Minibinder design against a Cro/Cl family transcriptional regulator

The target is a Cro/Cl family transcriptional regulator from Alcaligenaceae.

Target sequence: MDNTNLSIAKACEIAKTIQDPHGLLGRKQKKGVTALADLLHVSTAAVNQWLYLRRPVPVAQCVRIEQLTRGAVTRQMLRPDDWASIWPDLNEPN

Starting binder sequence: MTLKQLKAILESIYAIIERMEELEARGGRLRELSEEEKAIKYPLEEIADELQKYIDREEEKEKQ

Co-folded model of the target and the binder:
Amino acid sequence: MDNTNLSIAKACEIAKTIQDPHGLLGRKQKKGVTALADLLHVSTAAVNQWLYLRRPVPVAQCVRIEQLTRGAVTRQMLRPDDWASIWPDLNEPN
Amino acid sequence: MTLKQLKAILESIYAIIERMEELEARGGRLRELSEEEKAIKYPLEEIADELQKYIDREEEKEKQ
Repeated sequence: MDNTNLSIAKACEIAKTIQDPHGLLGRKQKKGVTALADLLHVSTAAVNQWLYLRRPVPVAQCVRIEQLTRGAVTRQMLRPDDWASIWPDLNEPN
Repeated sequence: MTLKQLKAILESIYAIIERMEELEARGGRLRELSEEEKAIKYPLEEIADELQKYIDREEEKEKQ
């Protein structure tokens, strides 16, 4: 099993769809890492570092990715080990 | 230079990047980097990627 962040991989696939929703670009379609990096305005190196678990996804980017994917990739999914400490209001019962 | 020293350097680079990201999100909002700020941060992220790849290759050699 590769040591990769499955939540970031999903965000990368969604990013490809956002940029080419009808699948018309073919070979011109951006790779998922590039698509996500472009939509977030970060380097492809940063996305690779998240994807390969070299450093955590920054707290503010977790929010941005959740918004970008319309909830398909959540903040809790992106930081599964510490989301409750970061966003304690998400841990409150309603 | 030893592999241990290289890992310490990489950890320092990651800490700098994370500090920059804390400042980008100050006030609870993610601000967009200027082109000048990208010209600093992006090469540092690239250096970290290359150093990480080198360390990974050296660790793989030690397993063989």

All structures and binding outcomes described here are computed predictions, and none has been measured.

The first variant makes the binder edits E18D, E45T, D49L and Q52E. Originally, Glu18 grazes target Arg55 and Pro56, Glu45 hydrogen-bonds to target Ser43 and Gln49 and pairs with Arg55, and Asp49 and Gln52 touch target Ala45 and Arg54, respectively. Predicted affinity is lower. No reliable pose emerges to show why, and the starting design remains the parent sequence.

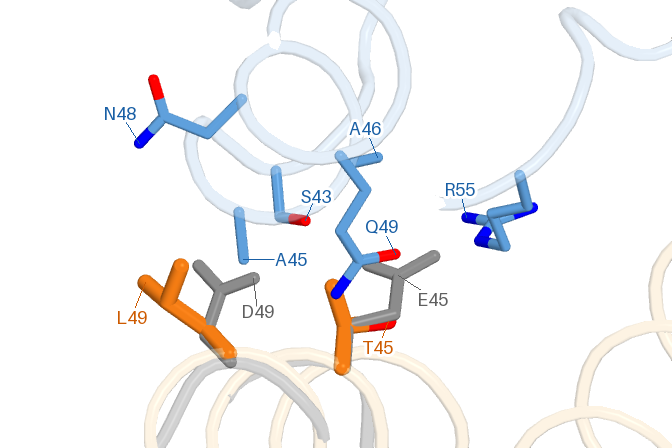
E45T and D49L overlaid on the parent's pose near target Ser43, Ala45 and Arg55, with old side chains gray, new ones orange and target residues blue. In every panel, a dashed line is a polar contact in that particular model; the text counts only contacts that most of the models share.

The next variant combines E21L, L30I, E45N and Q52R. Glu21 and Glu45 both form salt bridges with target Arg55, while Leu30 rests on target Ala60 and Gln52 on target Arg54. The predicted effect is negative, and the binder's placement is uncertain. Removing both acids from around the arginine may be responsible.

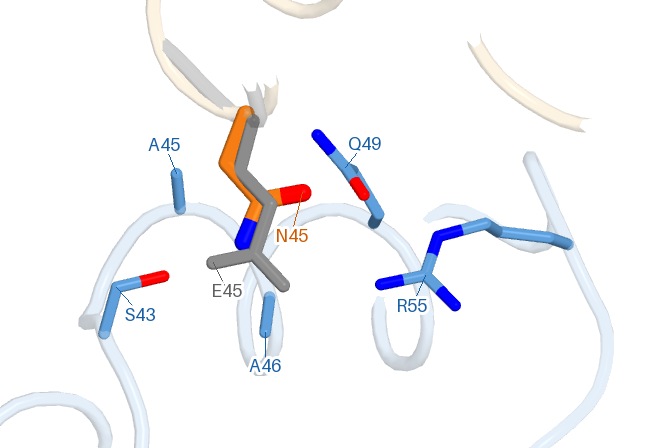
E45N overlaid on the parent's pose near target Ser43, Gln49 and Arg55.

E18D is then paired with Y42D. Glu18 lies at the edge of target Arg55, while Tyr42, on the binder's second helix, hydrogen-bonds to the target's His41 backbone and covers Val42 and Ser43. Predicted affinity is lower, with no dependable pose, perhaps because nothing replaces the tyrosine's contacts.

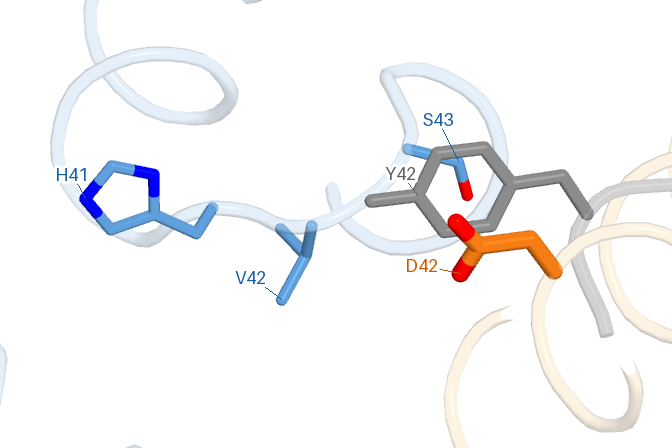
Y42D beside target His41, Val42 and Ser43.

Y14N alone replaces a first-helix tyrosine that lies against target Gln49, Arg54 and Arg55. Its predicted effect is negative. The binding geometry is unresolved, but the small amide probably gives up packing that the ring supplied.

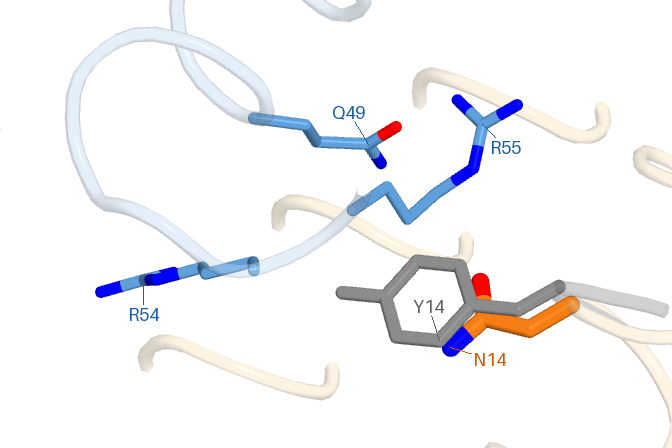
Y14N beside target Gln49, Arg54 and Arg55.

Another variant joins Y14N with E18D, E45D and Q52N, shortening three side chains around target Arg55 and one against target Arg54. Predicted affinity is higher, and this becomes the parent sequence. Target Arg55 now has backbone and side-chain hydrogen bonds with binder Asn14, a salt bridge with Asp18 and packing from Ile17. Binder Asp45 gives up the bridge to that arginine, but keeps the bonds to target Ser43 and Gln49 and touches Ala46. Asn52 stays on target Arg54, and Asp49 gains a hydrogen bond to target Asn48. Since Y14N alone is unfavorable, the edits appear to cooperate, possibly by letting the first helix take over the arginine.

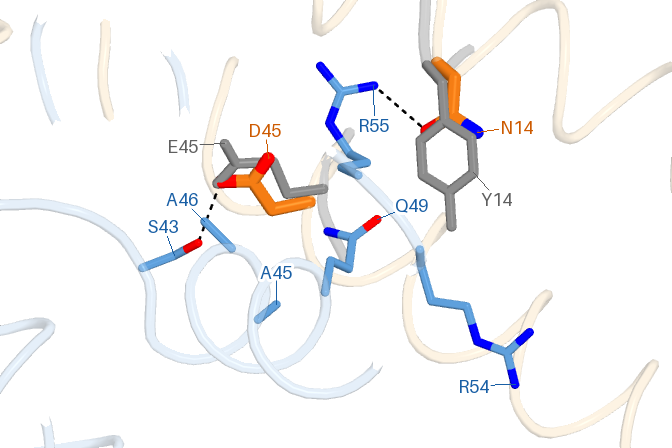
E45D and Y14N with target Ser43, Ala46, Gln49 and Arg55.

L30M, E32K, D45F and N52F come next. In the binder's loop, Leu30 contacts target Ala60, Gln61 and Arg64, and Glu32 brushes target His41. Asp45 bonds to target Ser43, and Asn52 touches target Arg54. The predicted effect is strongly negative, with no trustworthy pose. One suspect is Phe45, which is bulky and cannot make the aspartate's side-chain hydrogen bond.

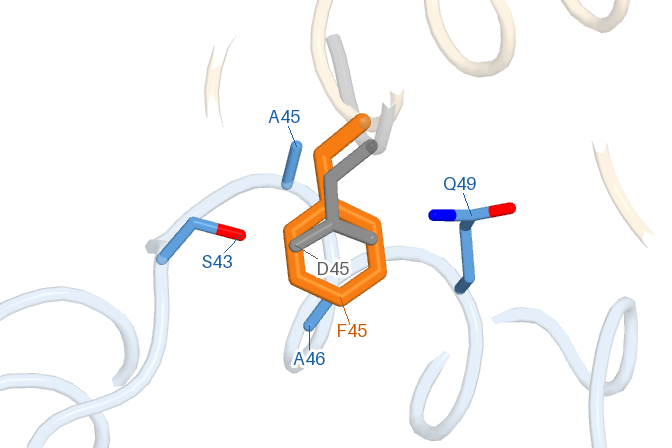
D45F overlaid on the parent's pose near target Ser43, Ala46 and Gln49.

The following variant carries E21M, E32D, E46R and D49L. Glu21 pairs with target Arg55, Glu32 and Glu46 skim target His41 and Ala45, respectively, and Asp49 bonds to target Asn48. Predicted affinity is much lower, and the binder cannot be placed reliably. Losing three acids and adding an arginine plausibly suits this arginine-rich surface poorly.

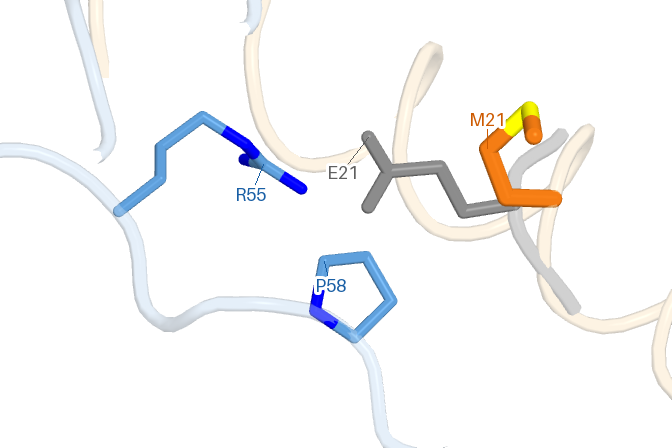
E21M overlaid on the parent's pose near target Arg55 and Pro58.

N14R and L30N change the asparagine bonded to target Arg55 and the leucine lying on target Ala60, Gln61 and Arg64. Together they have a large negative predicted effect. Without a credible pose, charge repulsion at position 14 and lost hydrophobic packing at 30 both remain possible causes.

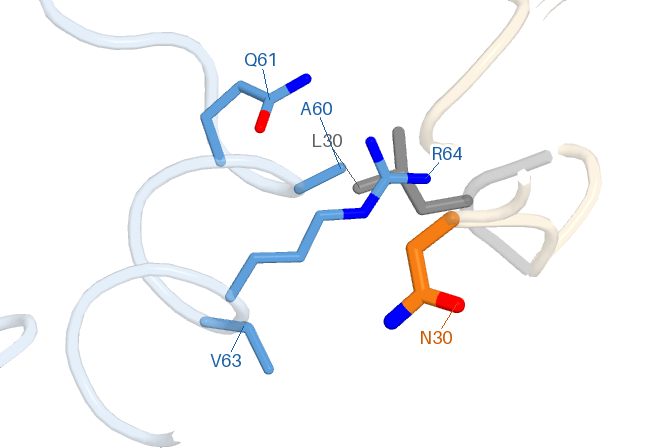
L30N beside target Ala60, Gln61, Val63 and Arg64.

N14Y, Y42F, D49Y and N52Q replace residues that hydrogen-bond to target Arg55, His41 and Asn48 and touch Arg54, in that order. Predicted affinity is lower. All four new side chains still lie against the target, but those hydrogen bonds disappear, suggesting that packing alone does not compensate.

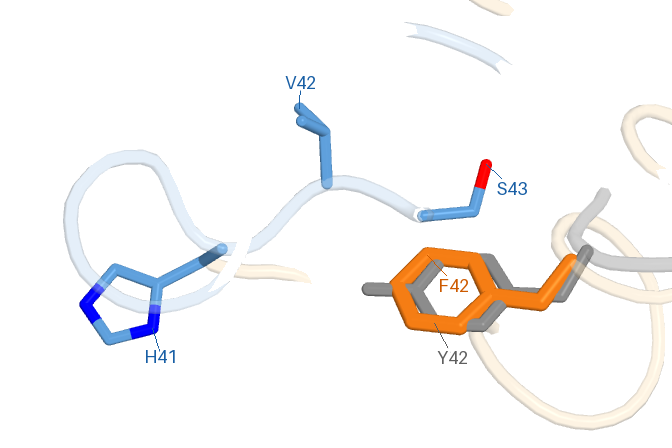
Y42F beside target His41, Val42 and Ser43.

E32F alters just the loop glutamate that brushes target His41. The predicted effect is positive, and the edit joins the parent sequence. Phe32 settles against target Leu40, His41 and Arg64. Binder Leu30 also reaches target Val63, and Arg31 makes a backbone hydrogen bond to target Arg64, although Asp49 loses its bond to target Asn48. The ring probably anchors the loop on a surface the glutamate left largely unused.

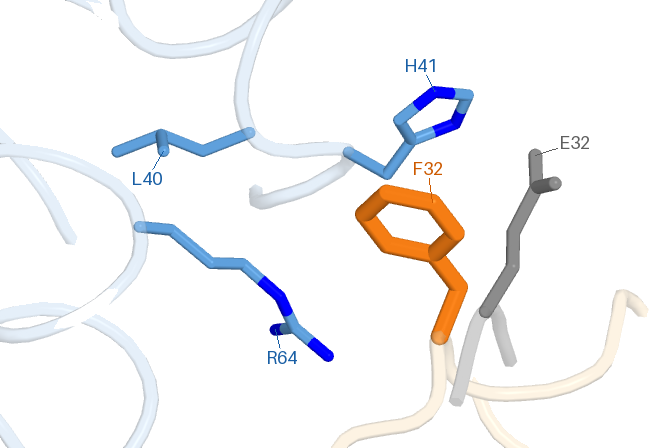
E32F beside target Leu40, His41 and Arg64.

Next are I17S, E21I, A25I and E46F. Ile17 and Glu21 both engage target Arg55, while Ala25 and Glu46 lightly touch target Ala60 and Ala45, respectively. Predicted affinity is far lower, with no clear pose. Weakening the support around the arginine is a plausible cause, though no edit is isolated.

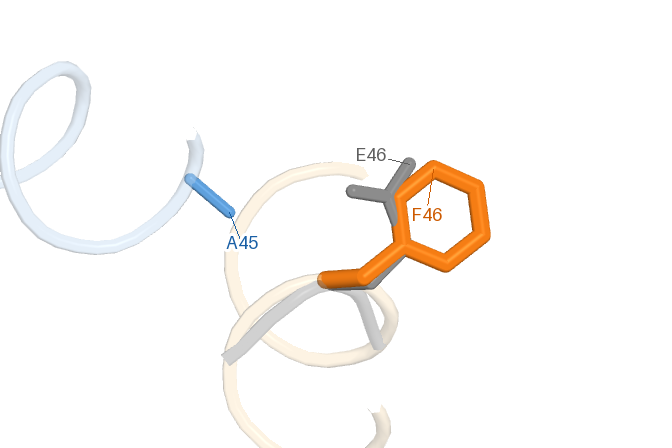
E46F overlaid on the parent's pose near target Ala45.

K38R changes a second-helix lysine that rests on target His41. The predicted effect is negative. Arg38 hardly reaches the histidine, and Leu30 loses contact with target Val63, so the larger charged group may fit poorly in these surroundings.

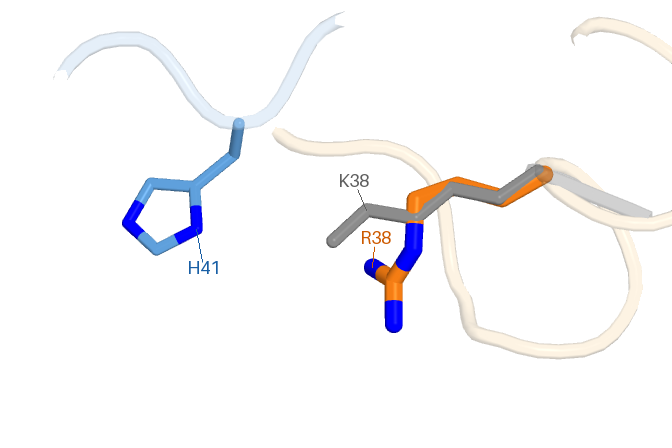
K38R beside target His41.

E46T replaces a second-helix glutamate in only marginal contact with target Ala45. Predicted affinity is much lower. Threonine makes the same faint contact, so the contacts do not explain the result. Lost negative charge or threonine's weaker preference for helices could contribute.

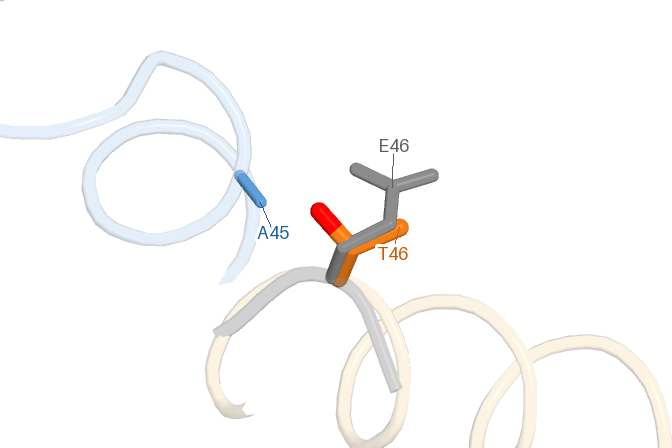
E46T beside target Ala45.

K38R is now combined with Y42D. In the parent sequence, Lys38 touches target His41, while Tyr42 bonds to the backbone of target His41 and Val42 and lies over Val42 and Ser43. Predicted affinity is higher, and both edits are carried forward. Arg38 now hydrogen-bonds to the target's His41 backbone and lies along His41 and Val42, while Asp42 touches target Ser43. Binder Leu30 and Asp45 add contacts with target Arg64 and Ala45, respectively. Because K38R alone is unfavorable, shrinking residue 42 likely lets the arginine take over the tyrosine's role.

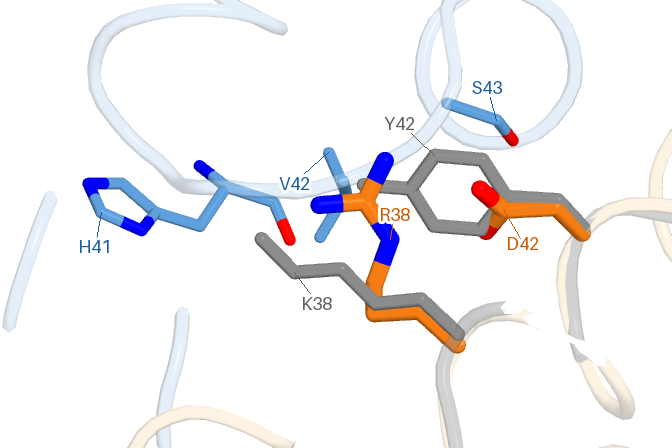
Y42D and K38R with target His41, Val42 and Ser43.

D18N, D42E, D45E and N52Q neutralize an acid paired with target Arg55 and lengthen two side chains at target Ser43 and one at Arg54. The predicted effect is strongly negative, leaving no reliable pose. Although each edit is conservative, the result suggests that exact charge or reach matters here.

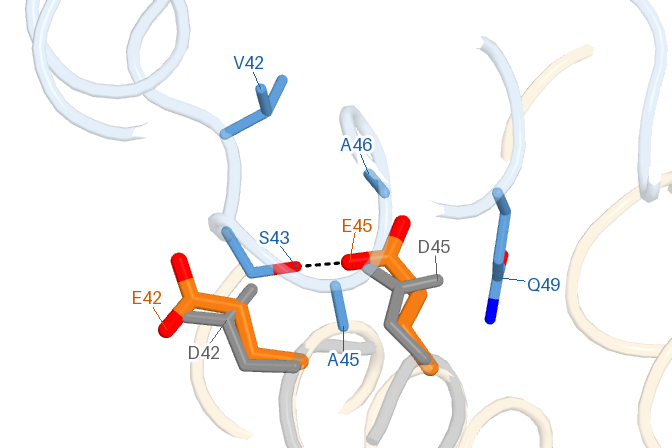
D45E and D42E with target Val42, Ser43, Ala45 and Ala46.

A further variant makes E24P, R38N, E46L and N52Y. Glu24 and Arg38 hydrogen-bond to target Gln61 and His41, and Glu46 and Asn52 rest on target Ala45 and Arg54, respectively. Predicted affinity is lower. Tyr52 adds contact with target Gln49 and a bond to the Arg54 backbone, Asp49 bonds to target Gln49, and Asn38 keeps the bond to target His41. However, Pro24 loses its hydrogen bond, and packing thins at binder positions 38, 42, 45 and 46. These losses, perhaps with proline straining the first helix, seem to outweigh the gains.

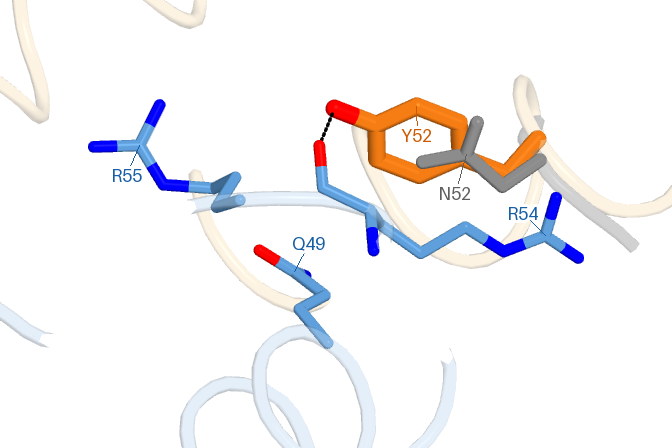
N52Y beside target Gln49, Arg54 and Arg55.

F32L and E46Y replace the ring on target Leu40, His41 and Arg64 and the glutamate on target Ala45. Their predicted effect is large and negative. Leu32 misses target Leu40, Leu30 leaves target Arg64, and Tyr46 only skims target Ala45, though Asp49 regains its bond to target Asn48. A looser loop may contribute, but the earlier E46T result makes the loss of Glu46 a suspect too.

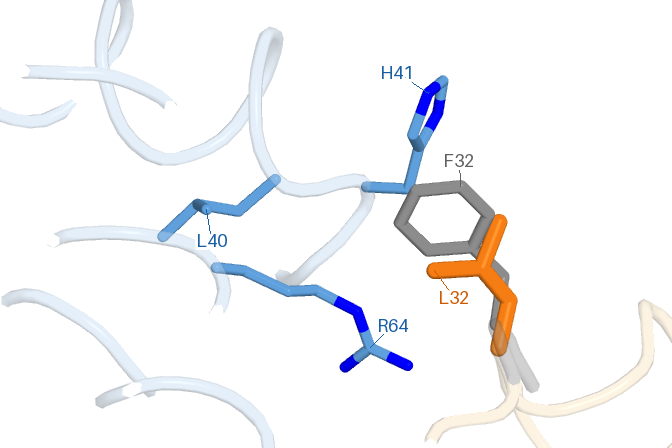
F32L beside target Leu40, His41 and Arg64.

I17D, E21Q, A25W and D45S alter two residues that engage target Arg55, an alanine grazing target Ala60 and the aspartate bonded to target Ser43. Predicted affinity is far lower, and the binder's position is uncertain. Lost support for the arginine, crowding by tryptophan or serine's shorter reach could each be involved.

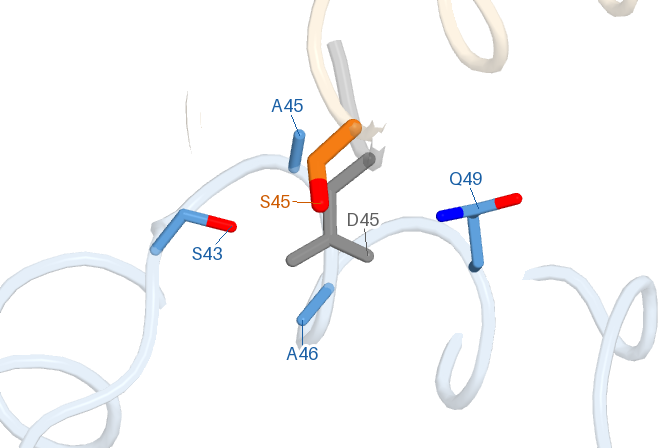
D45S overlaid on the parent's pose near target Ser43, Ala45 and Ala46.

The best design overall carries Y14N, E18D, E32F, K38R, Y42D, E45D and Q52N. Its predicted affinity is much higher than that of the starting design, and its interface is modelled with confidence.

Final binder sequence: MTLKQLKAILESINAIIDRMEELEARGGRLRFLSEEERAIKDPLDEIADELNKYIDREEEKEKQ

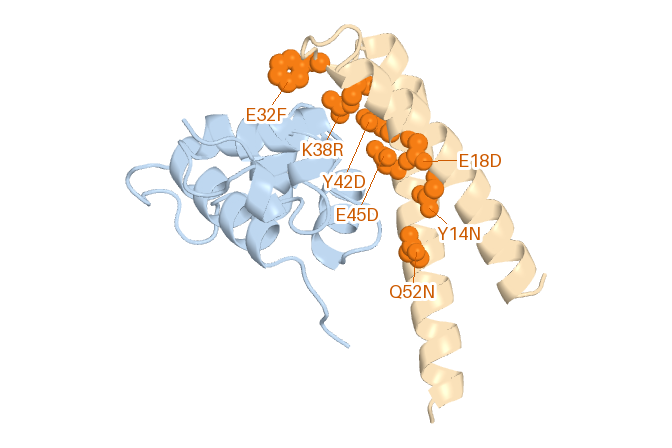
The final complex, with the target pale blue, the binder pale orange and side chains that differ from the start as orange spheres.

The predictions favor a binder that surrounds target Arg55 from its first helix, with a small hydrogen-bonding amide at 14, hydrophobic packing at 17 and acids at 18 and 21, while Glu24 bonds to target Gln61. In the loop, they favor leucine at 30 against target Ala60, Val63 and Arg64, and an aromatic ring at 32 against target Leu40, His41 and Arg64. Phe32 is the only gain traced to an edit made alone.

On the second helix, the predictions favor Arg38 at the target's His41 backbone when paired with the short Asp42. They also favor Asp45 at target Ser43 and keeping Glu46, which matters more than its contact suggests. Asp49 rests on target Ala45, and Asn52 and Asp56 meet target Arg54, though their separate contributions are untested. The changes to avoid, mostly judged in combination, are removing acids around target Arg55, trading hydrogen bonds for hydrophobic bulk, reducing the loop's nonpolar contacts, and introducing Asn14 or Arg38 without their accompanying edits.